The chemical problem at this site on YedF, a bacterial selenium metabolism protein, is that greasy and acidic side chains sit close together on a surface of helices and loops. A binder has to cover isoleucine, methionine and tyrosine while leaving the nearby aspartates either solvated or paired.

The target sequence: MSKKYDVVIKSTGMGSGEQELSDNLMKGFIHTLAQKEHLPEHIIFYGEGVKYTAKGSEALEDLKELELRGVKILSCGICVDYYDLTDYLKVGGLTTMSEVIDILSNSELVVEP

The starting nanobody (VHH): EVQLVESGGGLVQPGGSLRLSCAASGFIFAFSYMSWVRQAPGKGLEWIGTISFRGRAYYNPSLKSLVTISRDNSKNTLYLQMNSLRAEDTATYYCAAITRSDYFDPGESIIYWGQGTTVTVSS

Every structure and every effect on binding here came from computation, with nothing measured at the bench. Numbering is sequential along each chain rather than by an antibody scheme, and "the reference" means the best design at that point.

In the starting model, binder F104 in CDR3 lay against target Y46, C76, T95, T96, M97 and V100, with its backbone hydrogen-bonded to those of target G77 and I78. Binder F31 and F53 rested on target I78 and Y82 respectively, while binder R100 formed a salt bridge with target D81 and binder R54 with target D84.

## Mutant 1: Y103F+P106N

The Y103F+P106N mutant's predicted affinity sank below that of the reference, the starting design. In CDR3, Y103 had touched target M97 and P106 had touched target G77. The mutant had no reliable pose, so the loss of the hydroxyl and the replacement of the proline ring both remained possible causes.

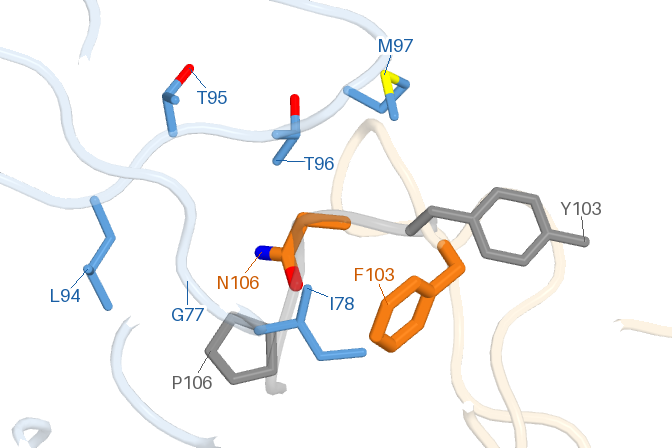
Y103F+P106N is overlaid on the earlier pose near target G77, T96 and M97, with old side chains gray, new ones orange and target residues blue. Here and below, any dashes link polar atoms that lie close in one sampled model; the description keeps to bonds found in a majority of the models.

## Mutant 2: D102E

If tested, D102E would be expected to come out behind the reference. This CDR3 aspartate had sat against target T96 and M97 and hydrogen-bonded to the backbone of M97 and S98. Glutamate keeps the charge but may have overshot that backbone, although the mutant could not be placed well enough to check.

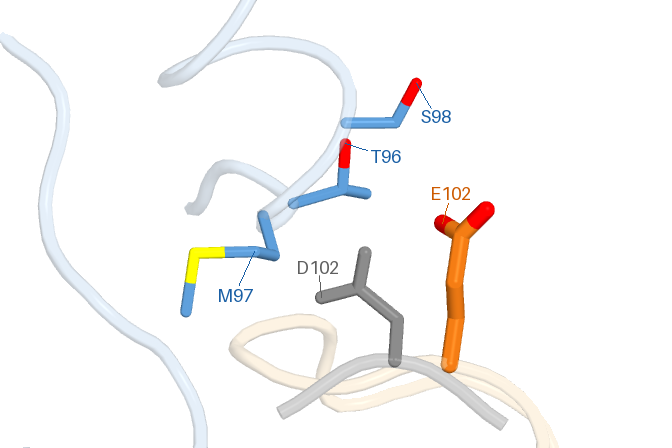
D102E is shown beside target T96, M97 and S98.

## Mutant 3: R54W+Y103M+F104Q

R54W+Y103M+F104Q made the nanobody bind worse in the prediction. It removed the CDR2 arginine that had paired with target D84, changed the CDR3 residue on target M97, and put a polar amide where F104 had been packed. Any of these could have hurt, and no dependable pose emerged.

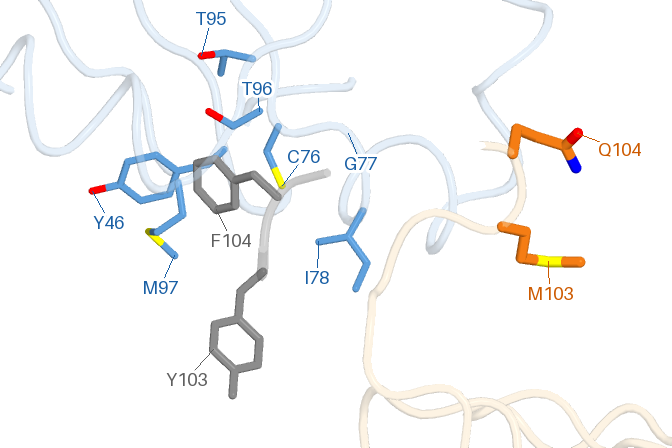
F104Q and Y103M are overlaid on the earlier pose near target Y46, C76, I78 and M97.

## Mutant 4: R54H+R100K+F104L

In the R54H+R100K+F104L mutant, the modelled interaction was weakened. The arginines had paired with target D84 and D81. Histidine is mostly neutral, lysine offers less hydrogen bonding than arginine, and leucine has less surface than phenylalanine to lay against target M97. With the pose uncertain, none could be singled out.

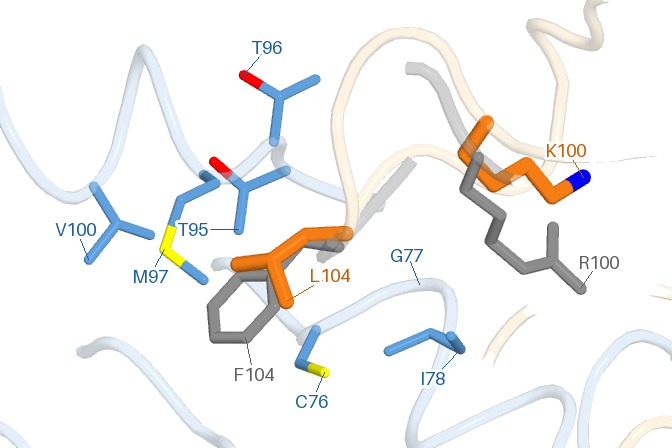
F104L and R100K are shown with target C76, I78, M97 and V100.

## Mutant 5: R54K+R56T+D102E

Computed binding after R54K+R56T+D102E was weaker. In CDR2, R54 had engaged target Y82 and D84, whereas R56 had no lasting contact. D102E had already done poorly alone and may have been enough to explain this result, but the mutant gave no trustworthy geometry.

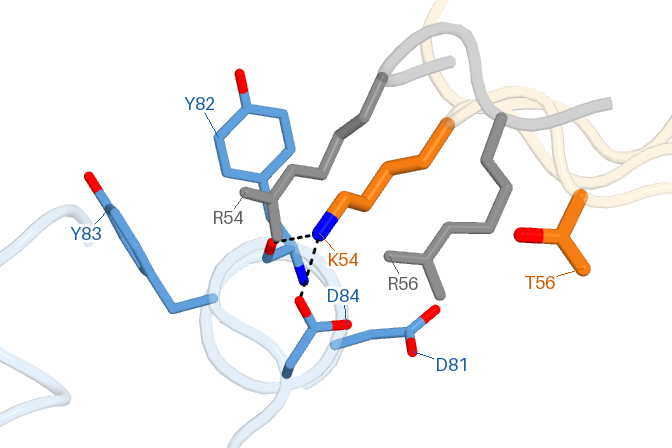
R54K and R56T are shown with target D81, Y82, Y83 and D84.

## Mutant 6: D102E+F104M

Relative to the reference, D102E+F104M made a poorer predicted binder. Both original CDR3 residues had lain against target T96 and M97, and the mutant found no convincing pose. Because D102E was present, this said little about a flexible methionine in place of the ring.

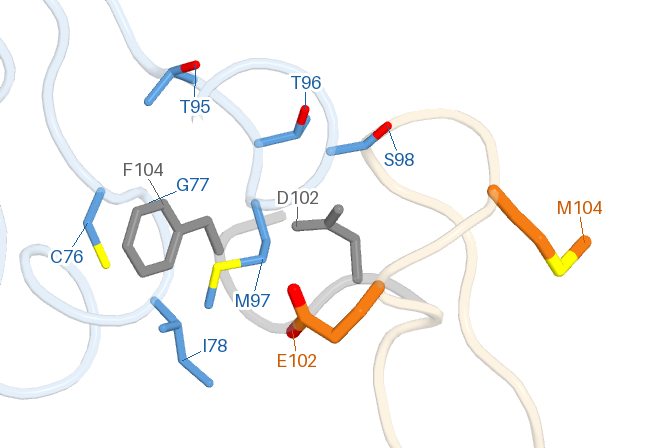
D102E+F104M is overlaid on the earlier pose near target I78, T96, M97 and S98.

## Mutant 7: F53L

The F53L mutant's predicted affinity stayed about level with the reference. This CDR2 position went from touching target Y82 to touching I78, D81 and Y82, while binder R54 lost its salt bridge to target D84 and binder P106 left target G77. The gains and losses may have cancelled, and the edit was not kept.

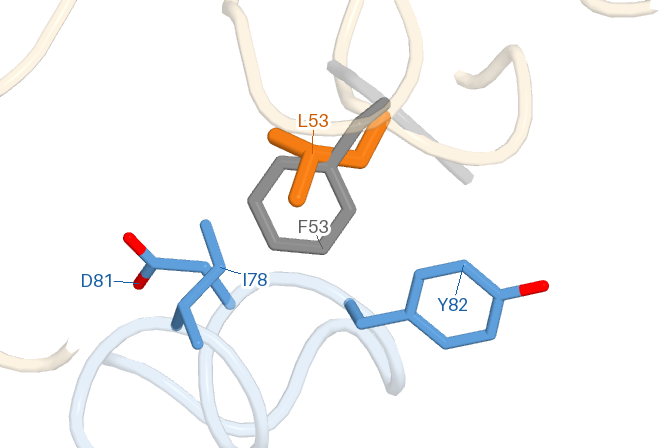
F53L is shown with target I78, D81 and Y82, with the old binder overlaid on the new pose.

## Mutant 8: S52R

If tested, S52R would be expected to come out ahead of the reference. The CDR2 serine had made no stable contact, whereas arginine formed salt bridges with target D81 and D84 and a hydrogen bond to the D81 backbone. Reaching these acids apparently outweighed binder R54 losing its bonds to target D84 and the Y82 backbone. This mutant became the reference.

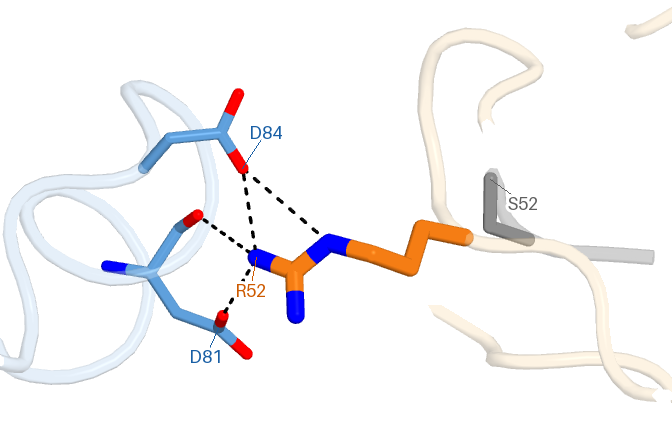
S52R is shown with target D81 and D84.

## Mutant 9: F53M+I110K

F53M+I110K made the nanobody bind better in the prediction, and both edits were carried forward. In the reference, F53 touched target I78, D81 and Y82. Methionine kept D81 and Y82, and binder R52 lost its salt bridge to D81. Position 110 in CDR3 had no persistent contact before or after. The contacts did not explain the gain, though added positive charge might have suited the acidic site.

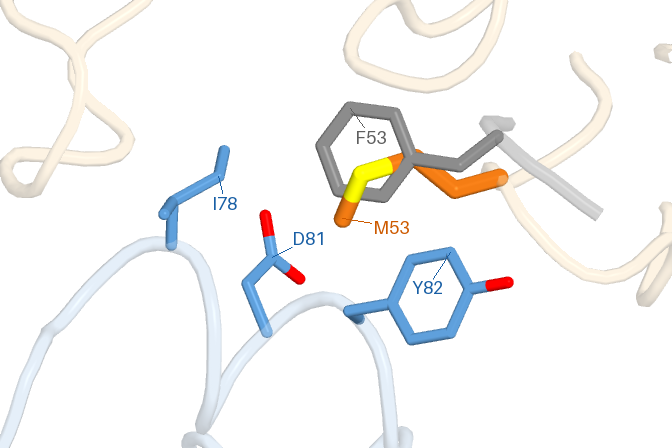
F53M is shown with target I78, D81 and Y82.

## Mutant 10: P106G

In the P106G mutant, the modelled interaction was strengthened, and this became the reference. Proline had rested on target G77 and D81, while glycine only grazed T96, so the benefit probably came from letting CDR3 settle differently.

The pose shifted. Binder R52 regained its salt bridge to target D81, binder R56 paired with target D84, and binder Y103 reached target G77. In exchange, binder R100 left target I78, binder F104 left target Y46, and binder D102 lost its hydrogen bond to the target M97 backbone.

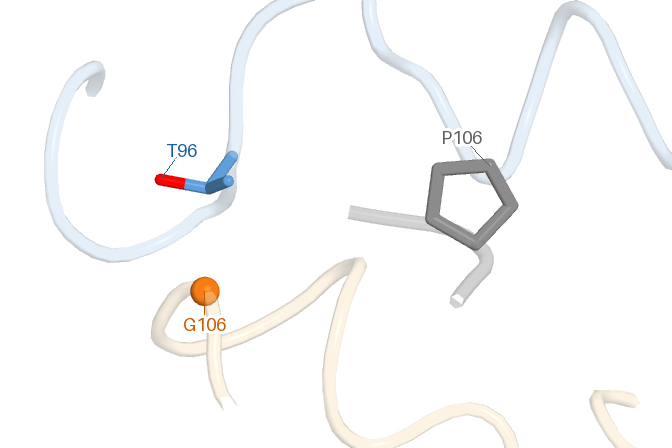
P106G is shown near target T96, with the old binder overlaid on the new pose.

## Mutant 11: Y33N+F104E

Computed binding after Y33N+F104E was far weaker. Y33 in CDR1 had packed against and hydrogen-bonded to target D81, and F104 had covered target I78 and M97. No credible pose remained. A carboxylate on a hydrophobic patch near acids was a likely liability, but shortening residue 33 could also have contributed.

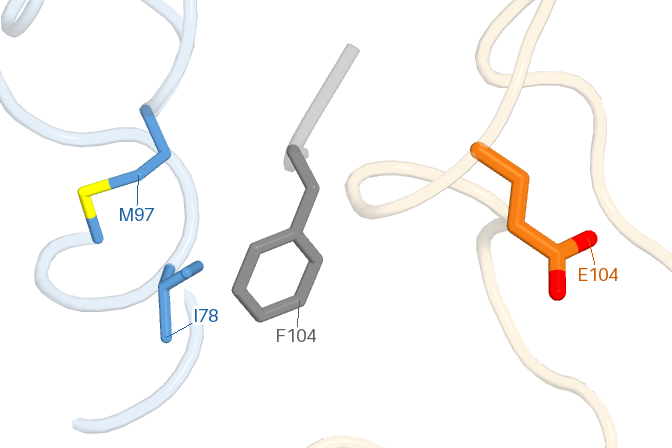
F104E is overlaid on the earlier pose beside target I78 and M97.

## Mutant 12: R52N+M53Y

Relative to the reference, R52N+M53Y made a far poorer predicted binder. Asparagine gave up the salt bridges to target D81 and D84, and tyrosine kept target D81 but lost Y82. Binder R56 and Y103 also lost their bonds to target D84 and D81, although binder R54 gained one to the Y82 backbone. The broad loss of pairing with the acids may have mattered more than either edit alone.

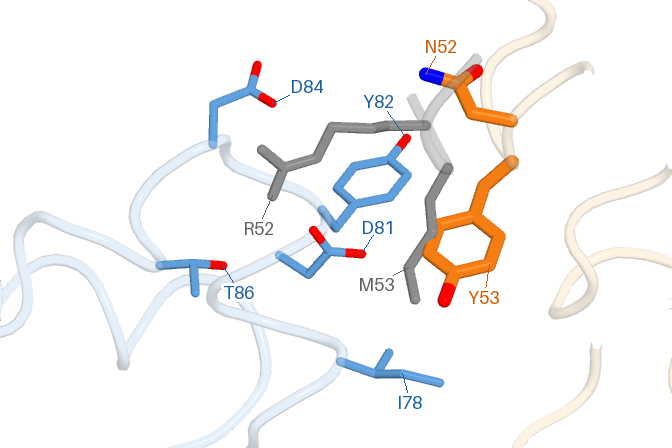
R52N+M53Y is shown with target I78, D81, Y82 and D84.

## Mutant 13: Y103T

The Y103T mutant's predicted affinity fell below the reference. The tyrosine had covered target G77, I78 and D81 and hydrogen-bonded to D81, with its backbone bonded to that of M97. Threonine only packed against M97. The pose moved, and binder F104 lost target I78. Renewed contacts from binder R100 and D102 did not compensate, which suggested that the ring helped seat CDR3.

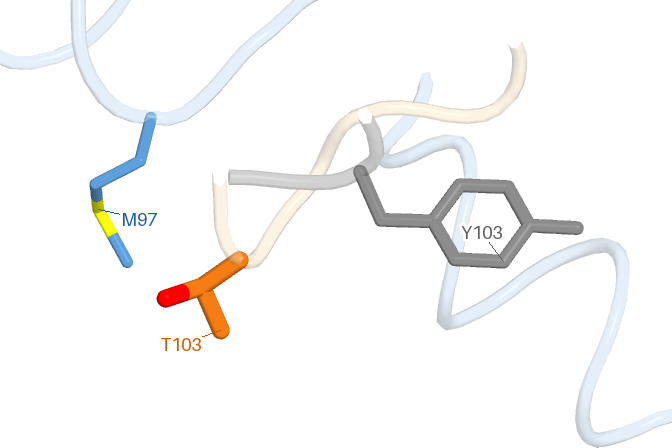
Y103T is shown with target M97, with the old binder overlaid on the new pose.

## Mutant 14: R100A+Y103I+F104Y

If tested, R100A+Y103I+F104Y would be expected to come out far behind the reference. Alanine lost the salt bridge to target D81 and merely brushed I78, while residues 103 and 104 lost their hold on target I78 and M97. Much of the CDR3 interface was gone, with no way to divide the blame among the edits.

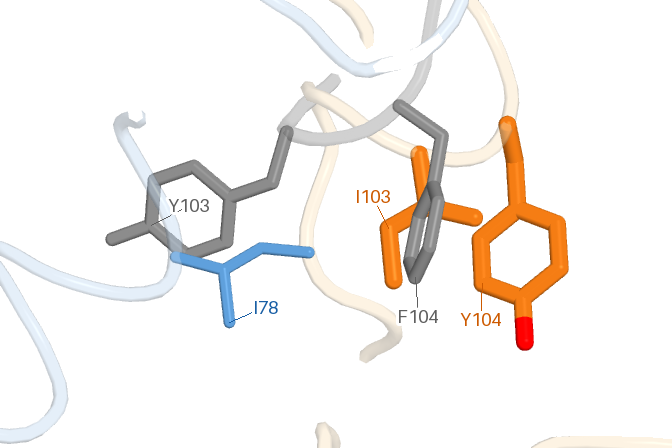
F104Y and Y103I are shown near target I78, with the old binder overlaid on the new pose.

## Mutant 15: R52I

R52I made little difference to predicted binding, and arginine was retained. Isoleucine gave up the salt bridges to target D81 and D84 and scarcely reached D84, so the contacts alone did not explain the tie. Perhaps binder Y33, R56, R100 and Y103 already satisfied those acids in this pose.

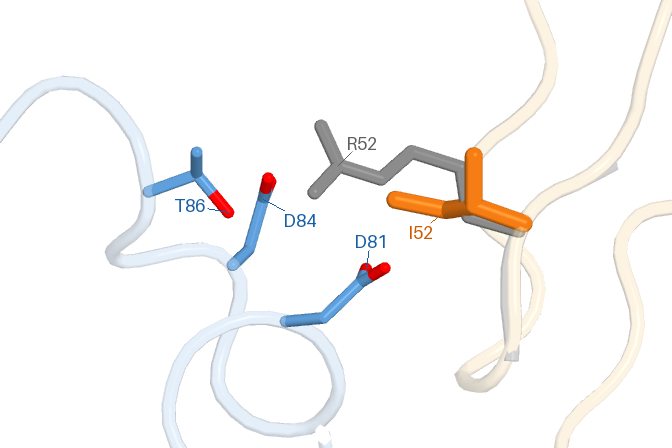
R52I is shown with target D81, D84 and T86.

## Mutant 16: R52L+R54K

In the R52L+R54K mutant, the modelled interaction was greatly weakened. Leucine only grazed target D84, and lysine kept target Y82 but lost Y83. As the pose shifted, binder R56 lost its salt bridge to target D84, binder Y103 left target G77 and I78, and binder F104 picked up target Y46, C76 and T95. Since R52I had been tolerated, the lost charge at 52 seemed a less likely cause than R54K, leucine's shape or their combination.

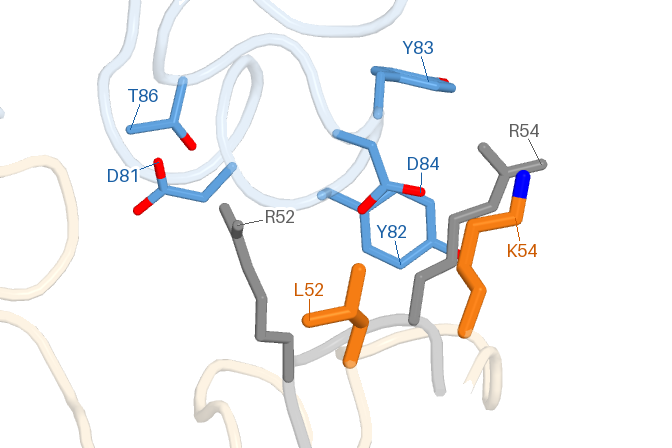
R52L+R54K is shown with target D81, Y82, Y83 and D84.

## Mutant 17: Y33W+I98D+F104W

Computed binding after Y33W+I98D+F104W was stronger, and all three edits entered the reference. Like the tyrosine, W33 packed against and hydrogen-bonded to target D81. W104 still covered target I78 and M97, keeping the backbone bond to S98 but not to M97. Binder D98 in CDR3, like the isoleucine before it, made no regular contact, and binder R52 and R56 lost their salt bridges to target D84. The larger rings may have buried more surface, but no edit was isolated.

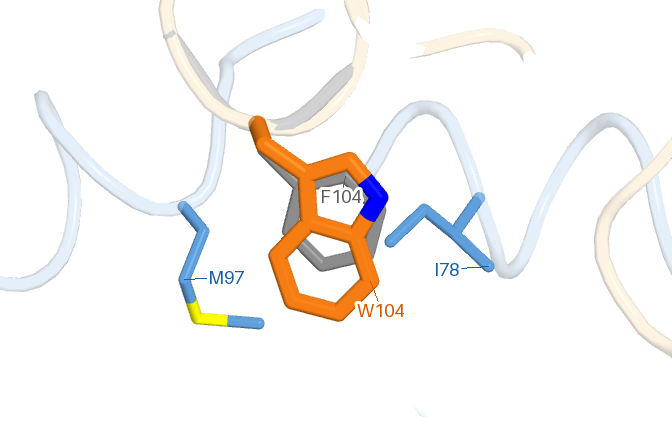
F104W is shown with target I78 and M97.

## Mutant 18: W33I

Relative to the reference, W33I made a poorer predicted binder and was dropped. Isoleucine lost the hydrogen bond to target D81 and most of the packing. Binder R52 gained bonds to target D84 and the D81 backbone without making up the difference. Position 33 appeared to favor a ring carrying a hydrogen-bond donor, which both tyrosine and tryptophan supply.

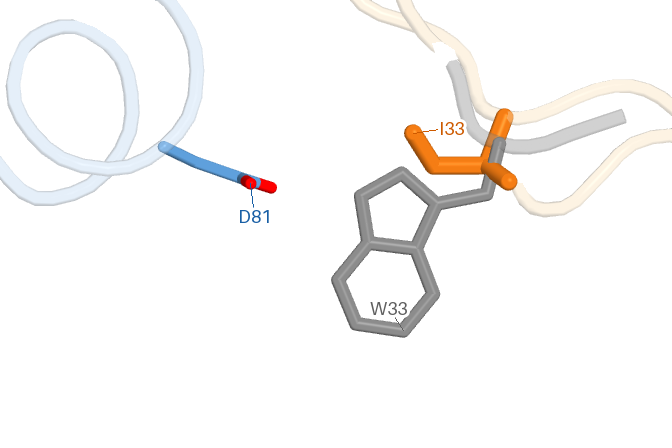
W33I is shown with target D81.

## What the predictions favor

The best design was mutant 17, which carried Y33W+S52R+F53M+I98D+F104W+P106G+I110K. It was predicted to bind far better than the start, with a confidently modelled interface.

Its sequence: EVQLVESGGGLVQPGGSLRLSCAASGFIFAFSWMSWVRQAPGKGLEWIGTIRMRGRAYYNPSLKSLVTISRDNSKNTLYLQMNSLRAEDTATYYCAADTRSDYWDGGESKIYWGQGTTVTVSS

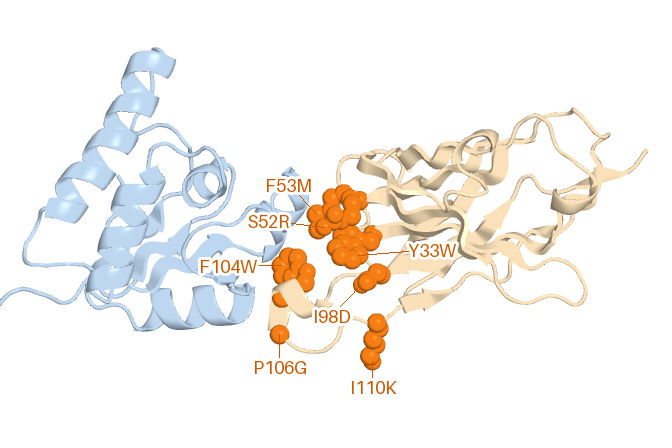
The whole final complex is shown with the target pale blue, the binder pale orange and side chains that differ from the start as orange spheres.

The predictions favored aromatic cover for target G77, I78 and M97, supplied by binder F31, Y103 and W104, together with CDR3 backbone bonds to target M97 and S98. Glycine at binder 106 seemed to help the loop adopt that arrangement. Around target D81 they favored hydrogen-bond donors and positive charge, from binder W33, Y103, R100 and R52, although isoleucine at 52 did about as well after the pose shifted. Binder M53 and R54 laid long side chains against target Y82, while a salt bridge to target D84 was dispensable.

The clearest things to avoid in the binder were isoleucine at 33, threonine at 103 and, at least in the starting pose, glutamate at 102. Non-aromatic residues at 104 and replacements of R54 or R100 also fared poorly in the predictions, but only appeared alongside other edits, so those warnings are less certain.